# Designing a minibinder for a Eubacteriales protein

The target is a large polyvalent protein associated domain-containing protein from Eubacteriales.

Target sequence: METGELFLETLHVKDEAGVERSFDYYILLEHLELEGYSGESYGVKIEEKETGEVAIAPDVTCRSSVIYQLAQTLLLHQVTPCTLVDVIQDWLS

Starting minibinder: MNNSTDDISDEEIREIVRRIFKKAEKMGRKNEKKGNKEARILYEILESLYERLERLLDADDEKYQHKIHRVFILLLKAFKKFRELAPAN

Predicted starting complex, target first:
């Protein structure tokens, strides 16, 4: 398997208008093997169930512990698809 | 040397990327002669990523570790695509 997704959790929230929203959080992975290196590339994906809106931030880190911790932080701060890429960019800076 | 773990060191990263870029230079010269525009574009991307990664590694600062690892992955993926378009031979 060259690519995959690991489902983590569904976040249930209400927006400022009281409307229920549901977000599925995933860790993305891709195996990389070349030039003596064998390891994984990890990213994150967030999908809003009600609308089907999806955001993907691929290739964030090669460390599984780091991506898991990042995903938990995204959940804690209730990051949504529309803000995911900006949050990841700020996290990397 | 074991390059298959989460704990890849800066030294291991530097060794791998220098080997990759040396190969990319050789392949890039062959593909420029053939007029392969897509391979030329990927080579320029590889060169940019390599220079950025070397600067980050040279800074020798833990605050850049996440950025180092991301740029390393991007370089690996770019080279994988480059090899597909511009075989080493």

Nothing here is measured: all structures and effects on binding are a model's predictions.

## Helix 3 and the N-terminal loop

Step 1. Does the binder gain or lose affinity with H to R at position 66 and F to Y at position 79?

Prediction: It gains affinity, and this variant becomes the parent sequence, on which mutations are made until another improves on it. R66 gives up the histidine's contact with target V66 but stays against target W91 and hydrogen bonds to its backbone. Y79 still lies against target L34 and E35, adding a hydrogen bond to E35. Either new bond could explain the gain.

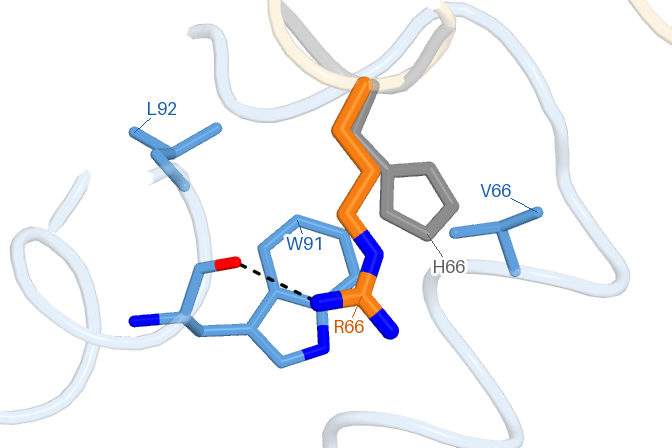
H to R at position 66 near target V66, W91 and L92, with the old side chain gray, the new orange and target residues blue. The close-ups each come from a single predicted structure, whose polar contacts are dashed; some don't hold up in repeat predictions, and the text doesn't count them.

Step 2. Do I to V at position 8, R to S at position 70 and L to F at position 74 compromise binding relative to the parent sequence?

Prediction: Yes, severely. R70 hydrogen bonds to the backbone of target P58 and D59 and rests against V60 and L92, whereas the short serine only grazes this patch. V8 keeps the isoleucine's contacts and position 74 had little to lose, so losing the arginine is the likeliest cause.

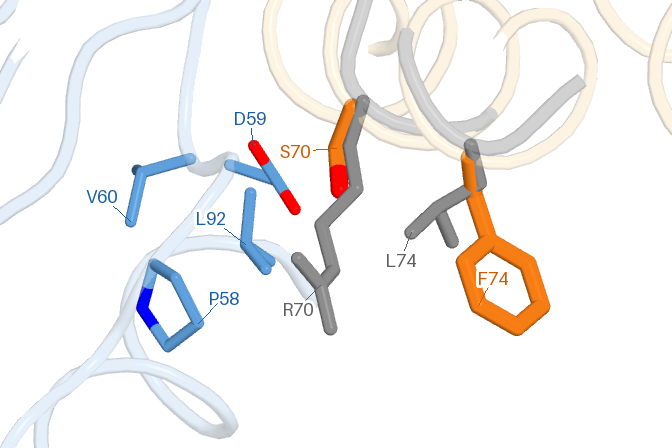
R to S at position 70 and L to F at position 74, near target P58, D59, V60 and L92.

Step 3. Do R to K at position 66, R to D at position 70 and I to V at position 73 raise, lower or preserve binding?

Prediction: They lower it sharply. The variant cannot be placed reliably on the target, so its contacts are unknown. Plausibly, D70 forfeits the arginine's backbone bonds and repels target D59.

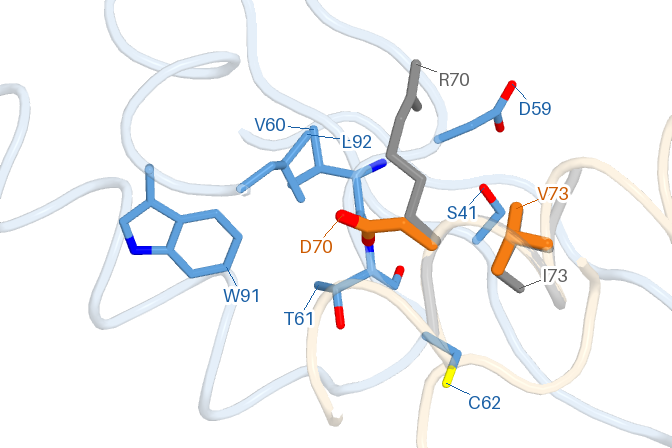
I to V at position 73 and R to D at position 70, overlaid on the parent's pose near target D59, V60 and C62.

Step 4. Is affinity gained or lost with D to S at position 6, L to M at position 74 and L to Y at position 76?

Prediction: It is lost. D6 leans on target R63 and hydrogen bonds to the backbone and side chain of S64; serine loses these bonds, which may explain the decline. Y76 trades contact with target Y37 for a hydrogen bond to the E33 backbone, while M74 makes no lasting contact.

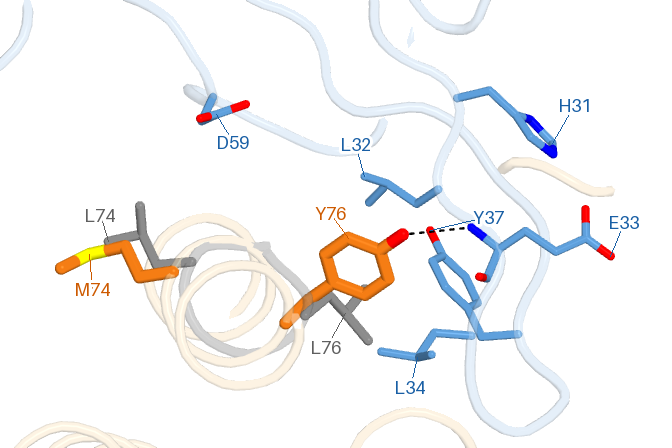
L to Y at position 76 and L to M at position 74, near target L32, E33, L34 and D59.

Step 5. Do T to L at position 5 and R to Y at position 66 compromise binding?

Prediction: Yes, greatly, and no dependable bound arrangement emerges. In the parent sequence, T5 touches target Y37 and G39, and R66 bonds to the target's W91 backbone. Disturbing either site could be responsible.

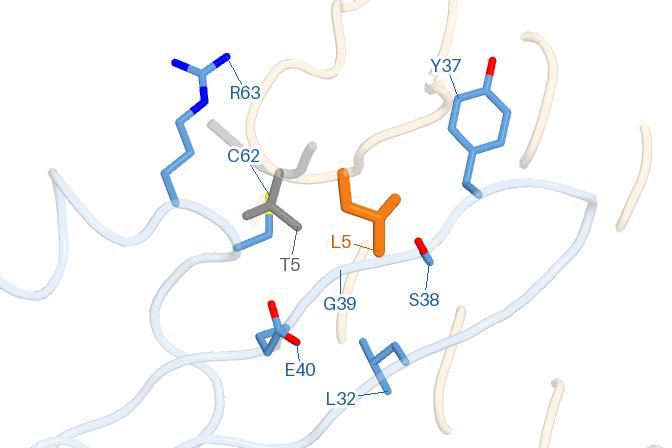
T to L at position 5, near target Y37, S38 and G39.

Step 6. Is binding raised, lowered or preserved by Q to N at position 65, F to L at position 72 and L to Y at position 76?

Prediction: It is preserved. Positions 72 and 76 both leave target Y37 but touch L34, and N65 has no steady partner. New backbone hydrogen bonds from binder N3 and T5 to target S38 may offset the losses. Y76 is tolerated here, strengthening the suspicion that losing D6 mattered in step 4.

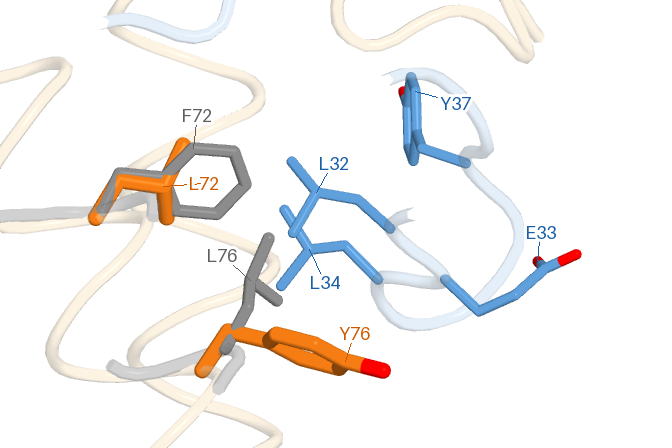
L to Y at position 76 and F to L at position 72, near target L32, L34 and Y37.

Step 7. Does Q to L at position 65 gain or lose affinity?

Prediction: Neither; affinity is conserved. The glutamine only brushes target R63 and the leucine finds no stable contact, so little changes at the interface.

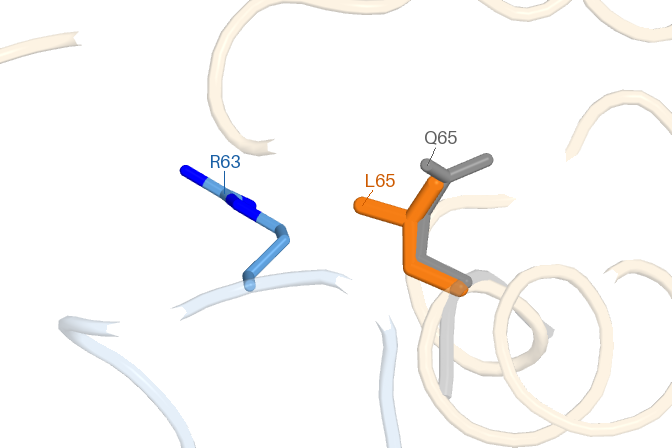
Q to L at position 65, near target R63.

Step 8. Does N to Q at position 3 compromise binding?

Prediction: No, it matches the parent sequence. The longer glutamine reaches target Y37, where asparagine had no lasting contact, but this touch from the loop apparently adds little.

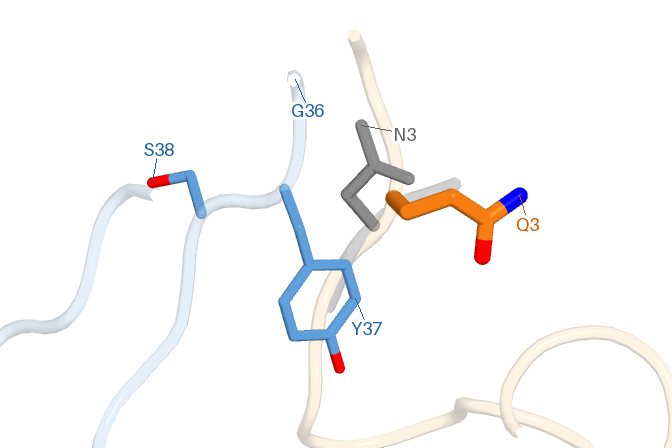
N to Q at position 3, near target G36, Y37 and S38.

## Around target E35, Y37 and R63

Step 9. Do F to E at position 72 and K to L at position 80 raise, lower or preserve binding?

Prediction: They lower it. L80 settles against target L34, but E72 loses the phenylalanine's packing with target Y37. The binder shifts, and its D6 lets go of target R63 and S64. A charge probably suits the nonpolar site at 72 poorly.

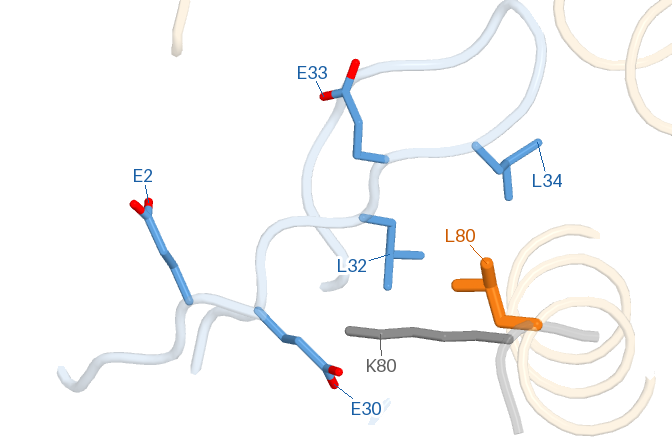
K to L at position 80, near target E30, L32 and L34.

Step 10. Is affinity gained or lost with D to G at position 6, I to V at position 20 and F to L at position 72?

Prediction: Much is lost. Glycine abandons the aspartate's hold on target R63 and S64 and may loosen the loop. V20 still meets target E35, while L72 only skims Y37. Since L72 is tolerated in step 6, position 6 is the main suspect.

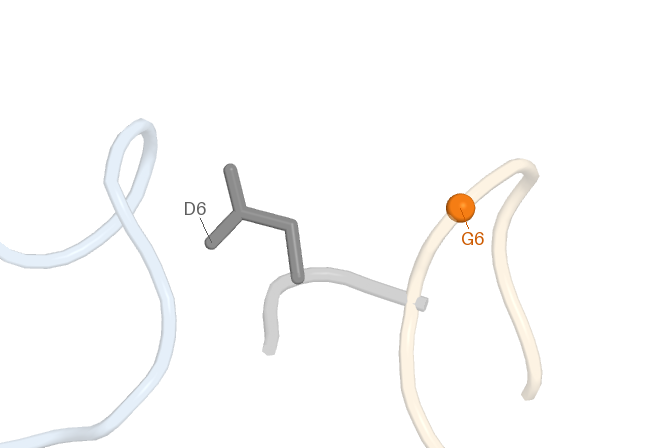
D to G at position 6, with the old binder overlaid on the new pose.

Step 11. Do I to V at position 20 and R to S at position 83 compromise binding?

Prediction: No, binding is about the same. Valine maintains helix 1's contact with target E35. R83 only grazes target L34 and E35, so little seems lost when serine falls short of them.

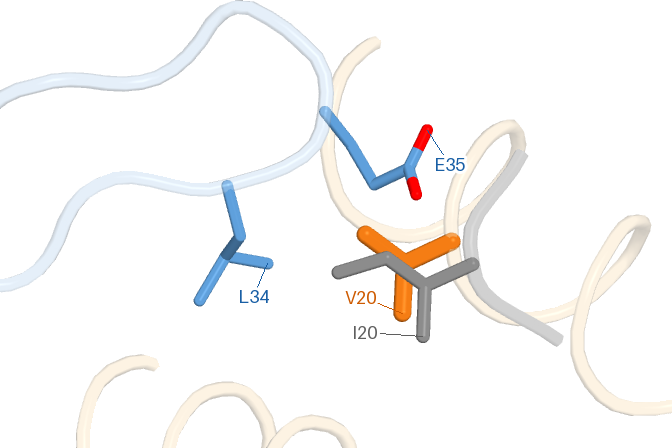
I to V at position 20, near target L34 and E35.

Step 12. Does H to D at position 69 raise, lower or preserve binding?

Prediction: It raises it, and D69 joins the parent sequence. Like the histidine, aspartate sits against target C62 and R63, but its negative charge adds a salt bridge with R63. This mutation stands alone, and the charge pairing is the likely reason it helps.

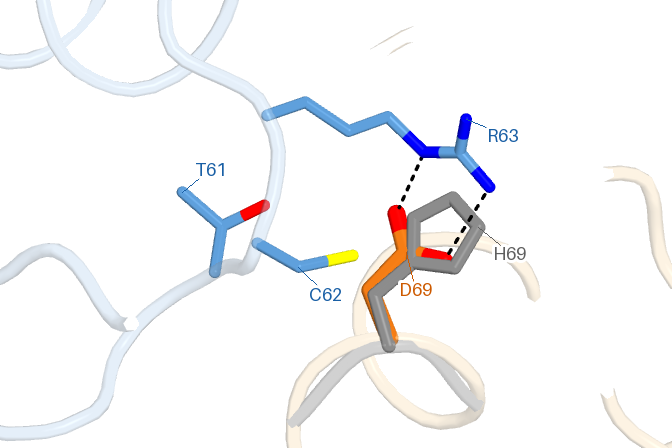
H to D at position 69, near target T61, C62 and R63.

Step 13. Does the binder gain or lose affinity with I to L at position 8 and R to A at position 83?

Prediction: Neither; affinity holds. L8 loses contact with target Y37 but keeps its backbone hydrogen bond to R63, and A83 removes only glancing contacts. Binder Y79 loses its bond to target E35 while binder T5 gains bonds to target C62 and R63, perhaps an even trade.

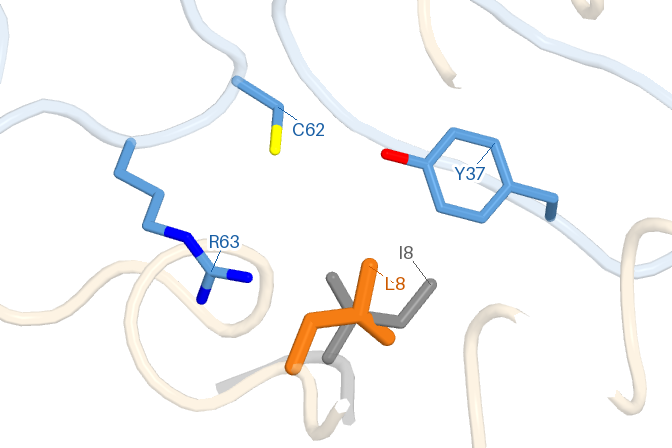
I to L at position 8, near target Y37, C62 and R63.

Step 14. Do N to S at position 2 and Q to W at position 65 compromise binding?

Prediction: Yes, they weaken it. Position 2 has no steady contact either way, and tryptophan adds packing against target V66 and W91 where glutamine only brushed R63. The contacts do not explain the loss.

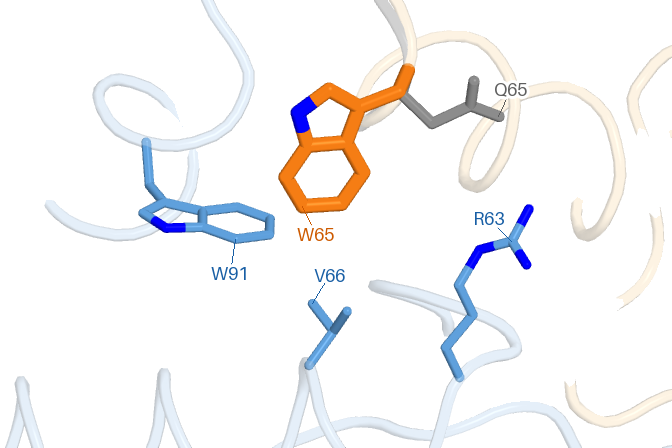
Q to W at position 65, near target R63, V66 and W91.

## The middle and edges of the interface

Step 15. Do I to V at position 8, I to V at position 73 and K to R at position 80 raise, lower or preserve binding?

Prediction: They raise it, and all three enter the parent sequence. Where lysine hardly reached target L34, R80 lies against M1 and L34 and forms a salt bridge with E30. V8 retains its predecessor's contacts, V73 sheds target T61, and binder R70 gains packing with target D59 and V60. The salt bridge is a plausible cause, though no variant isolates it.

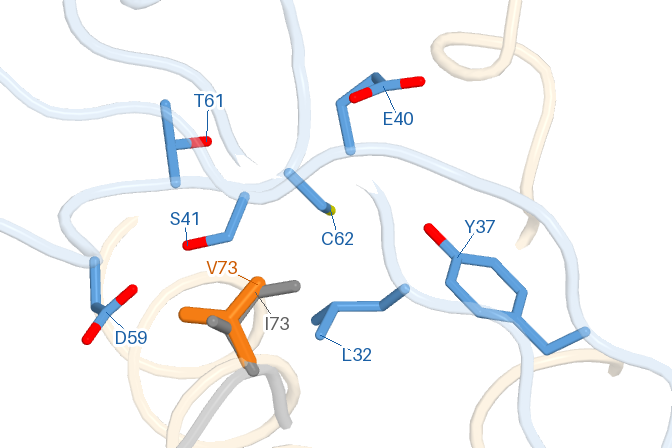
I to V at position 73, near target S41, D59, T61 and C62.

Step 16. Is affinity gained or lost with K to A at position 67 and Y to E at position 79?

Prediction: It is lost. Alanine gives up the lysine's contact with target S93. E79 still touches target L34 but loses the tyrosine's packing and hydrogen bond with E35, which it may repel. Either mutation could contribute.

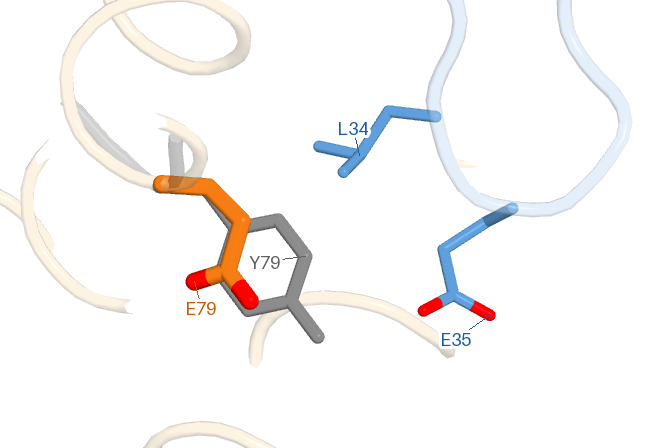
Y to E at position 79, near target L34 and E35.

Step 17. Do M to N at position 1 and N to I at position 2 compromise binding?

Prediction: No, they match the parent sequence. Position 1 remains unengaged, and I2 picks up a contact with target Y42 to no evident benefit.

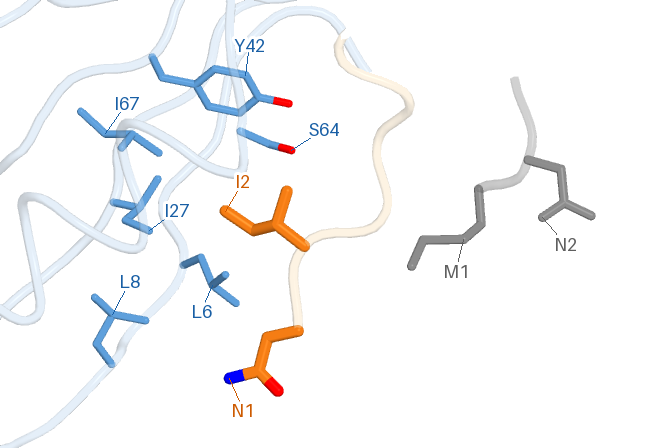
M to N at position 1 and N to I at position 2, near target L6, L8 and Y42, with the old binder overlaid on the new pose.

Step 18. Do T to R at position 5 and R to W at position 66 raise, lower or preserve binding?

Prediction: They lower it greatly. R5 loosens the threonine's contact with target G39. W66 lies against target W91 and L92 without the arginine's backbone bond, and binder R70 loses its bond to target P58. Aromatic packing may be a poor substitute for these bonds, although position 5 also changes, as in step 5.

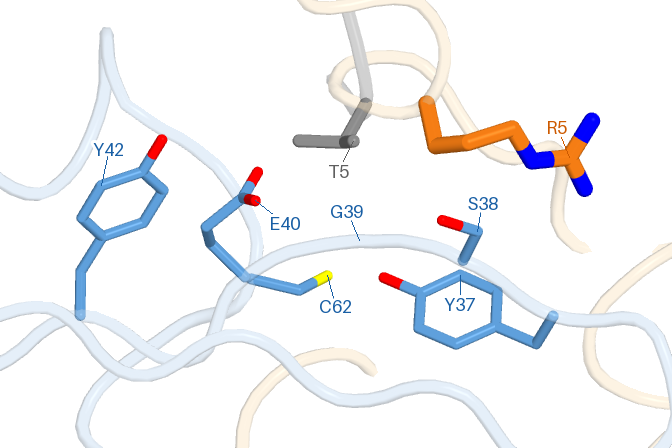
T to R at position 5, near target Y37, S38 and G39.

Step 19. Does the binder gain or lose affinity with R to Y at position 70, V to I at position 73 and L to T at position 76?

Prediction: It loses affinity. Y70 covers target D59, V60 and L92 but lacks the arginine's backbone bonds. The smaller T76 keeps target L34 and loses L32 and Y37. I73 restores an earlier residue and its contact with target T61, so the other two mutations are likelier causes.

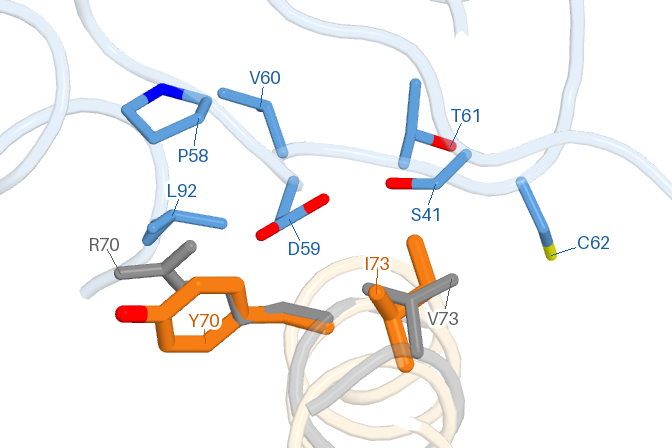
V to I at position 73 and R to Y at position 70, near target P58, D59, T61 and L92.

## The whole interface

The best design comes from step 15 and is predicted to bind far better than the start. It carries V8, R66, D69, V73, Y79 and R80.

Final sequence: MNNSTDDVSDEEIREIVRRIFKKAEKMGRKNEKKGNKEARILYEILESLYERLERLLDADDEKYQRKIDRVFVLLLKAYRKFRELAPAN

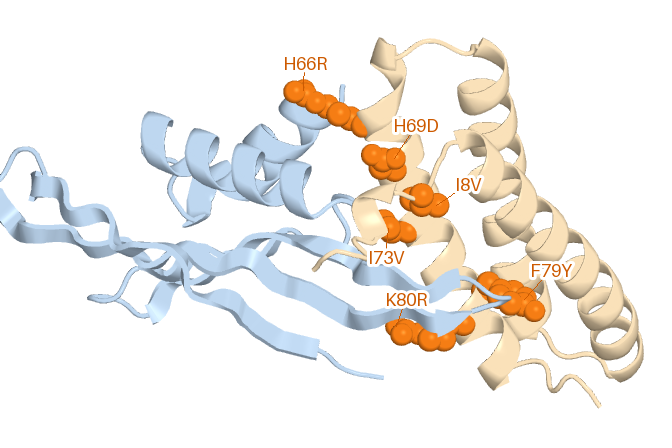
The final complex, with the target pale blue, the binder pale orange and side chains that differ from the start as orange spheres.

The predictions favor a helix 3 that combines nonpolar packing with well-placed polar groups. Arginines at 66 and 70 bond to the target's backbone, aspartate at 69 pairs with target R63, and arginine at 80 pairs with target E30. Phenylalanine at 72, valine at 73 and leucine at 76 together cover target L32, L34, Y37 and C62, while tyrosine at 79 offers a hydrogen bond to target E35. In the binder's loop, aspartate at 6 holds target R63 and S64. Among the gains, only that from D69 is traced to a single mutation.

The predictions disfavor variants that remove D6 or R70, put acids at 72 or 79, or combine an aromatic ring at 66 with a larger residue at 5. Positions 1 to 3, 20 and 83 tolerate some change, but extra contact at the edges brings no predicted gain by itself.